A proline, with a glycine right beside it, sat on a helix near several acidic residues of our target, enamine deaminase RidA from a Nitrospinota bacterium. Against this surface stood a nanobody, numbered here sequentially along its chain. The structures and effects on binding were all computed, and none was tested experimentally.

The target sequence was: MLDSHSDIVRRVGPLRPLSDPPPLAGGFAFNESILGGIGVPKEQIVPETVKPVAAYSTGFKVSGGSLIMLAGMVSADTEGNTVGEGDIGAQTQKVFDNIRETLEAAGAGLKDIIRLTVYLTDRADFPGHMKVRSGLLTEPYPASTLLIISGLARPEWLVEIDTVAFIED

The starting nanobody was: QVQLVESGGGLVQPGGSLRLSCVASGFTFSKYGMNWFRQAPGKEREFVAGVFPTLGITYYADSVKGRFTVSRDDAKNTVYLQMNSLKPEDTGVYYCKRAGGGPPYSLWGQGTQVTVSS

The two are predicted to dock like this:
Amino acid sequence: MLDSHSDIVRRVGPLRPLSDPPPLAGGFAFNESILGGIGVPKEQIVPETVKPVAAYSTGFKVSGGSLIMLAGMVSADTEGNTVGEGDIGAQTQKVFDNIRETLEAAGAGLKDIIRLTVYLTDRADFPGHMKVRSGLLTEPYPASTLLIISGLARPEWLVEIDTVAFIED
Amino acid sequence: QVQLVESGGGLVQPGGSLRLSCVASGFTFSKYGMNWFRQAPGKEREFVAGVFPTLGITYYADSVKGRFTVSRDDAKNTVYLQMNSLKPEDTGVYYCKRAGGGPPYSLWGQGTQVTVSS
Repeated sequence: MLDSHSDIVRRVGPLRPLSDPPPLAGGFAFNESILGGIGVPKEQIVPETVKPVAAYSTGFKVSGGSLIMLAGMVSADTEGNTVGEGDIGAQTQKVFDNIRETLEAAGAGLKDIIRLTVYLTDRADFPGHMKVRSGLLTEPYPASTLLIISGLARPEWLVEIDTVAFIED
Repeated sequence: QVQLVESGGGLVQPGGSLRLSCVASGFTFSKYGMNWFRQAPGKEREFVAGVFPTLGITYYADSVKGRFTVSRDDAKNTVYLQMNSLKPEDTGVYYCKRAGGGPPYSLWGQGTQVTVSS
């Protein structure tokens, strides 16, 4: 385990030549999170020269945990029926319900999402999608890509979301 | 024939009010959300307001919150936009749009001109 976290943190060697890091403050016992000095498992990337234009993060650097990669989720119930046909609000909610349930089966929740890729079939549905989404996600927001595409596998599907989450070991 | 027809546009002084109507035909109106968009000369079409079907929850662009109210009457297949405290920057062609893409194509009305004299 090498301590990789923001480069701000410096290490100070013991009495021998300055080629070793110092021990972490409290590095003995309990970790940090107990313990410090280790790379932060999930680091939001916040460059000075690249600024988000909406409610999303520019990126995350993750280590020391598990990635959870989901299939693209659509507004389908357990019988394969579309929920909220013709209704971008209902479909967005159902997609996030499906994402949440799938993440919970893997021991995670919506707060653990680090990346979303959103496929909408109509640009005019973007505001309705965002109305619902803004009520479901909190800071720090996932990294996000949103695309307007010509269609999804079924014509009644208005939105599909591909999700990556991360949980610490 | 599936269509949306807007009406109620016109010339109005700053601070005035207008009510736009959009009548839908040829589809099950109560199943779909309805949106209003507008386009000023030389600019791209921008979202103004929307109303979801069923529960009728509304949402608005920041530039019109508190001044505009969208509503729907499913019995008349009509969505309305009440525009109060109009400003010159509200000038443009206002379009009704059926939300939810729908197979196979999105559906737009032809637009109604709103001019706020300055």

Each design made one substitution in the incumbent, the best nanobody so far.

We began with P to R at position 103, in the binder's CDR3, where the proline had no lasting target contact. The prediction was weakened binding. Arginine found no steady partner either, and the binder's G101 lost its backbone hydrogen bond to target D125. Perhaps proline's rigidity had helped shape the loop.

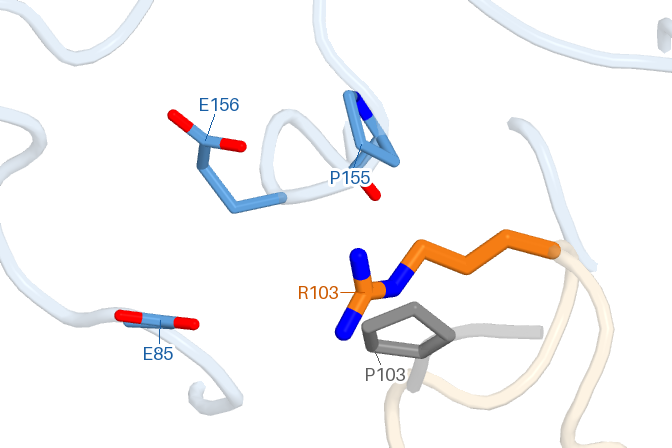
P to R at position 103 near target E85, P155 and E156, with the old binder overlaid on the new pose (old side chain gray, new orange, target residues blue). Throughout, dashed lines are the polar contacts of just the one model drawn; the discussion ignores those that don't recur across predictions.

Next came K to D at position 97, in CDR3. The lysine formed a salt bridge with target D122 and lay against A124. Here, modelled binding got much worse. No reliable pose emerged, plausibly because the new carboxylate and D122 repelled each other.

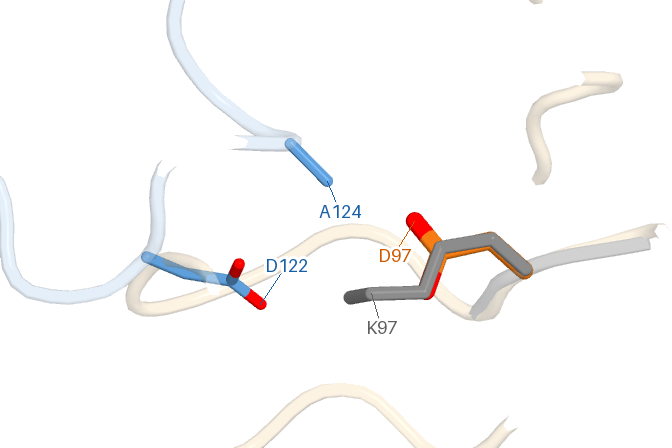
K to D at position 97, overlaid on the earlier pose beside target D122 and A124.

In CDR2 came Y to H at position 59, whose tyrosine rested on the target's helical P127, G128 and K131. The predicted outlook was strongly negative. The binder could not be placed with confidence; histidine, smaller and more polar, may have covered that surface poorly.

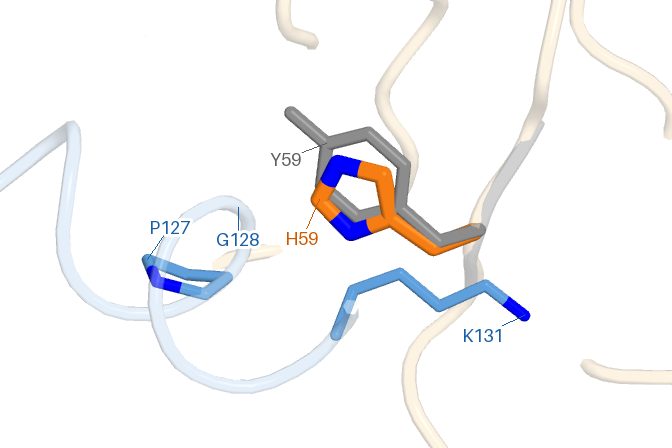
Y to H at position 59, overlaid on the earlier pose beside target P127, G128 and K131.

Also in CDR2 was F to L at position 52, where the ring nestled among target G89, G128, K131 and V132. Computed affinity fell sharply, and the pose became uncertain. Glycines leave backbone exposed, and a flat ring probably fitted against it better than branched leucine could.

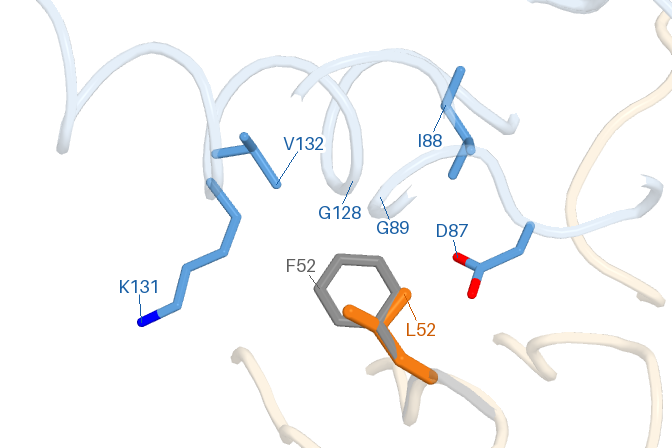
F to L at position 52, overlaid on the earlier pose near target G89, G128, K131 and V132.

Then came P to F at position 103, again replacing the proline without a steady partner. Versus the incumbent, this design was predicted to bind worse. Phenylalanine only grazed target P155. As with arginine, the proline's hold on the backbone may have been missed.

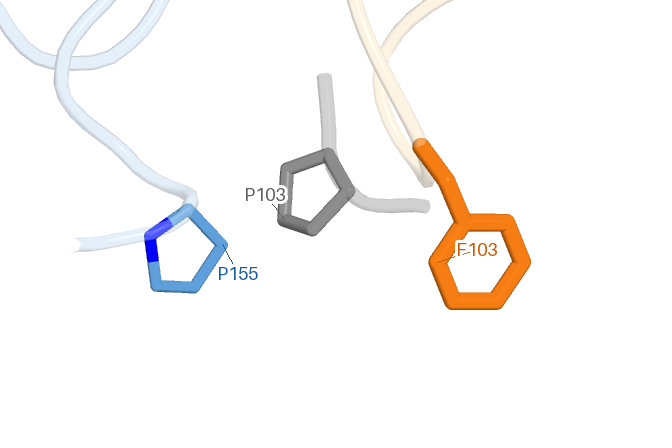
P to F at position 103, beside target P155.

With Y to W at position 59, we returned to the tyrosine covering target P127, G128 and K131. The computed call was greatly weakened binding, and no dependable pose was found. Both a smaller and a larger aromatic had now fared badly, suggesting that tyrosine's particular shape or hydroxyl mattered.

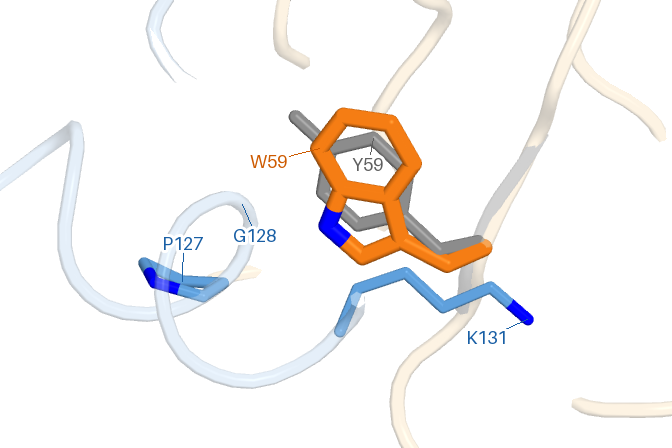
Y to W at position 59, overlaid on the earlier pose beside target P127, G128 and K131.

Nearby in CDR2 was I to F at position 57, where isoleucine just brushed target K131. Predicted binding got far worse, leaving the binder's placement unresolved. So light a contact hardly explained this, though the ring might have crowded its neighbors.

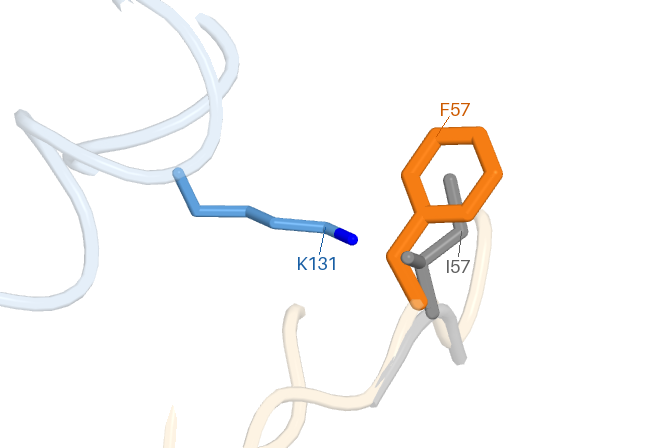
I to F at position 57, overlaid on the earlier pose beside target K131.

Back in CDR3 came S to R at position 106, whose serine skimmed target D122. The modelled outlook was negative. Arginine hydrogen-bonded to the backbone of target T121, and the binder's G33 gained a backbone bond with target G86, while G101 lost its bond to target D125. Those mixed changes offered no clear explanation.

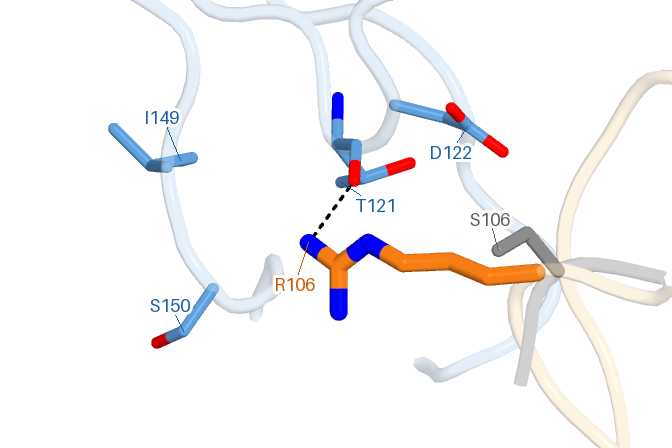
S to R at position 106, near target T121, D122, I149 and S150.

In CDR1 came G to T at position 33, where glycine made glancing contact with target G86. Predicted affinity improved, and this design became the incumbent. Residue 33 now paired backbone to backbone with G86, hydrogen-bonded to D87 and the I88 backbone, and packed against I88. Elsewhere, binder T54 bonded to target D87 and binder G102 to the target's T121 backbone, although G101 released D125. Threonine's hydroxyl and methyl likely suited this partly polar, partly greasy spot.

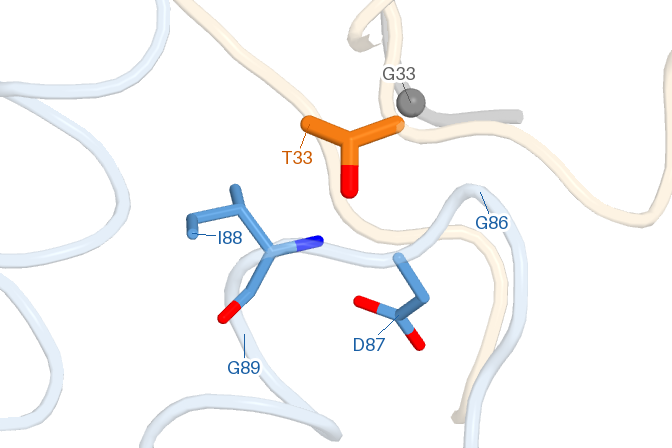
G to T at position 33, beside target G86, D87, I88 and G89.

On that background came A to G at position 99, in CDR3, where alanine lightly touched target G86 and D125. Versus the incumbent, it was predicted to bind better, and it took over. Glycine kept the same faint contacts, while hydrogen bonds disappeared from binder T33 to the target's I88 backbone, N35 to the A124 backbone, and T54 to D87. The contacts did not explain the gain; extra backbone freedom was one possibility.

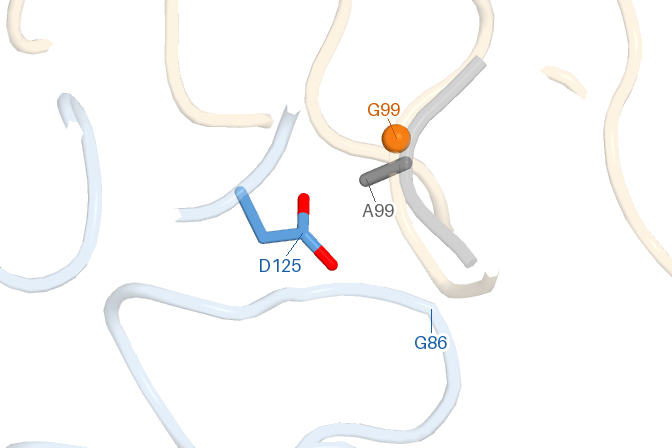
A to G at position 99, beside target G86 and D125.

Next was T to M at position 33. The threonine held target G86 through its backbone, hydrogen-bonded to D87 and leaned on I88. The prediction was weakened binding. The nanobody adopted a different pose, with methionine backbone-bonded to target V53 and lying against A54 and A55. Its long side chain, lacking a hydroxyl, probably fitted the original spot poorly.

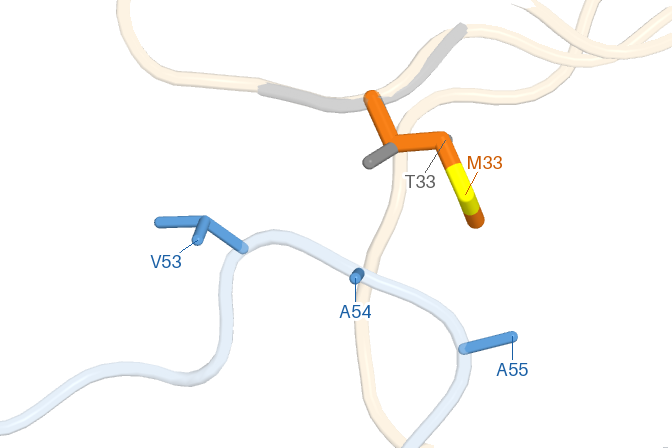
T to M at position 33 near target V53, A54 and A55, with the old binder overlaid on the new pose.

Then came K to N at position 97, replacing the lysine that bridged to target D122 and rested on A124. This time, modelled binding stayed about where it was, and the incumbent remained. Asparagine only brushed A124, while binder S106 picked up a hydrogen bond to D122. The binder's T33, G102 and Y105 lost links to target D87, T121 and P155, respectively. The salt bridge thus looked dispensable here, suggesting that aspartate's earlier trouble was its negative charge.

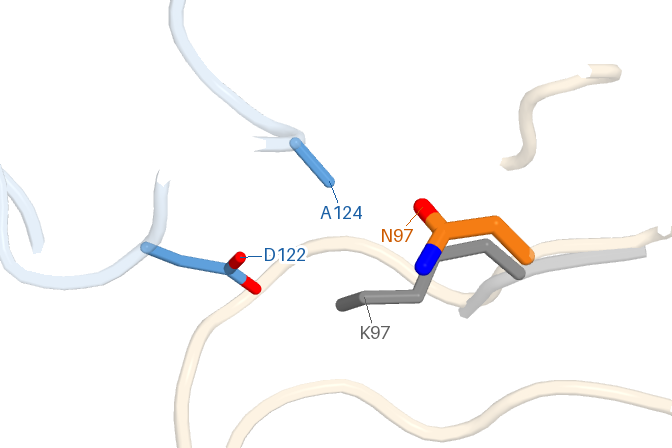
K to N at position 97, beside target D122 and A124.

In CDR1 came N to K at position 35, where asparagine sat at the fringe of target A124 and D125. The predicted outlook was strongly negative. Yet lysine formed a salt bridge with D125, packed against A124 and hydrogen-bonded to its backbone, while binder G102 lost its bond with target T121. Accommodating a long, charged side chain may have cost more than those contacts returned.

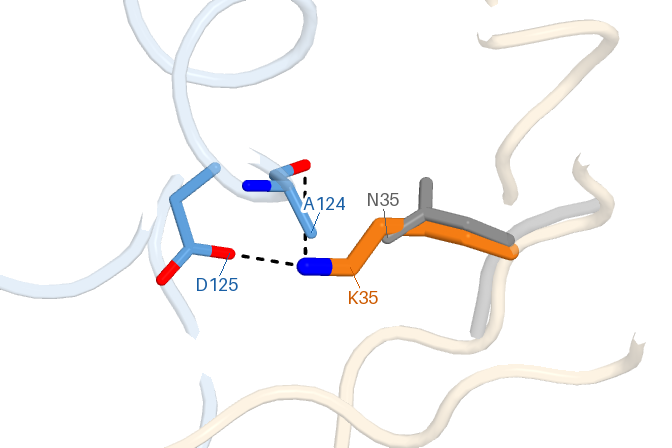
N to K at position 35, beside target A124 and D125.

Another design made T to S at position 33, replacing the threonine that engaged target G86, D87 and I88. Computed affinity was reduced. Serine kept only the backbone bond with G86. The missing methyl had probably both packed against I88 and helped orient the hydroxyl toward D87.

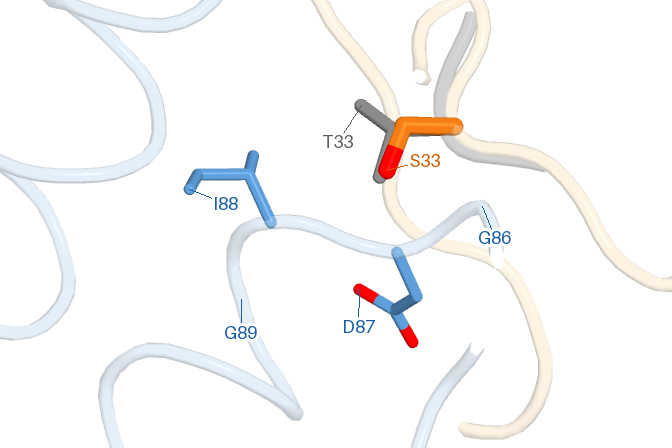
T to S at position 33, beside target G86, D87, I88 and G89.

In CDR2 came P to D at position 53, whose proline lay against target D87. Versus the incumbent, it was predicted to bind worse. The pose changed, and aspartate made no persistent target contact. Repulsion from D87, or the loss of proline's rigidity, could have been responsible.

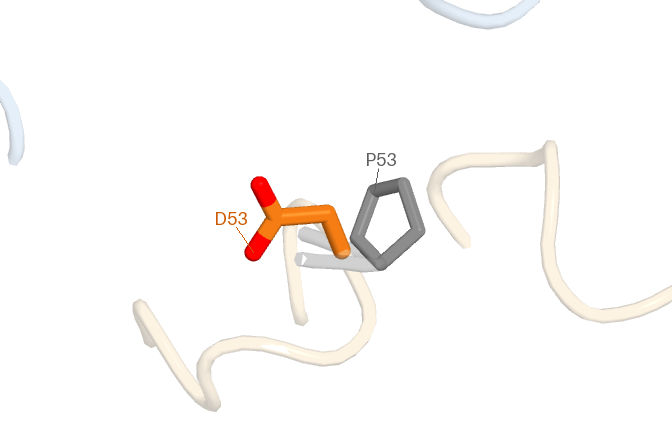
P to D at position 53, with the old binder overlaid on the new pose and no target residue close enough to draw.

The best design therefore carried G to T at position 33 and A to G at position 99. It had a confidently modelled interface and was predicted to bind far better than the start.

Its sequence was: QVQLVESGGGLVQPGGSLRLSCVASGFTFSKYTMNWFRQAPGKEREFVAGVFPTLGITYYADSVKGRFTVSRDDAKNTVYLQMNSLKPEDTGVYYCKRGGGGPPYSLWGQGTQVTVSS

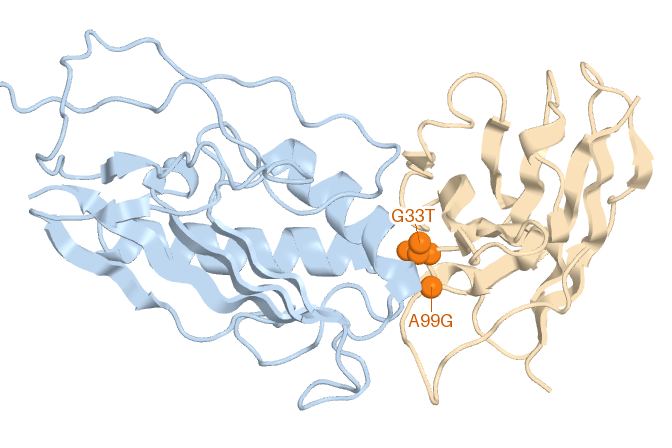
The final complex, with the target pale blue, the binder pale orange and the substituted side chains at positions 33 and 99 as orange spheres.

So what did this target want? The predictions favored phenylalanine at binder position 52 and tyrosine at 59, covering the target helix around P127, G128 and K131. They favored threonine at 33, small and able both to hydrogen-bond and to pack along target G86 to I88. Binder F37, F47 and Y105 supplied further aromatic packing against target A124, P127 and P155, though these were never varied.

In CDR3, the predictions preferred glycine at 99, beside the glycines whose backbones bonded to target T121, D122 and D125, and accepted lysine or asparagine at 97. They favored keeping the prolines at 53 and 103. They argued against aspartate facing target D87 or D122, and against the larger side chains tried at binder positions 35, 57 and 106, even where these made new polar contacts.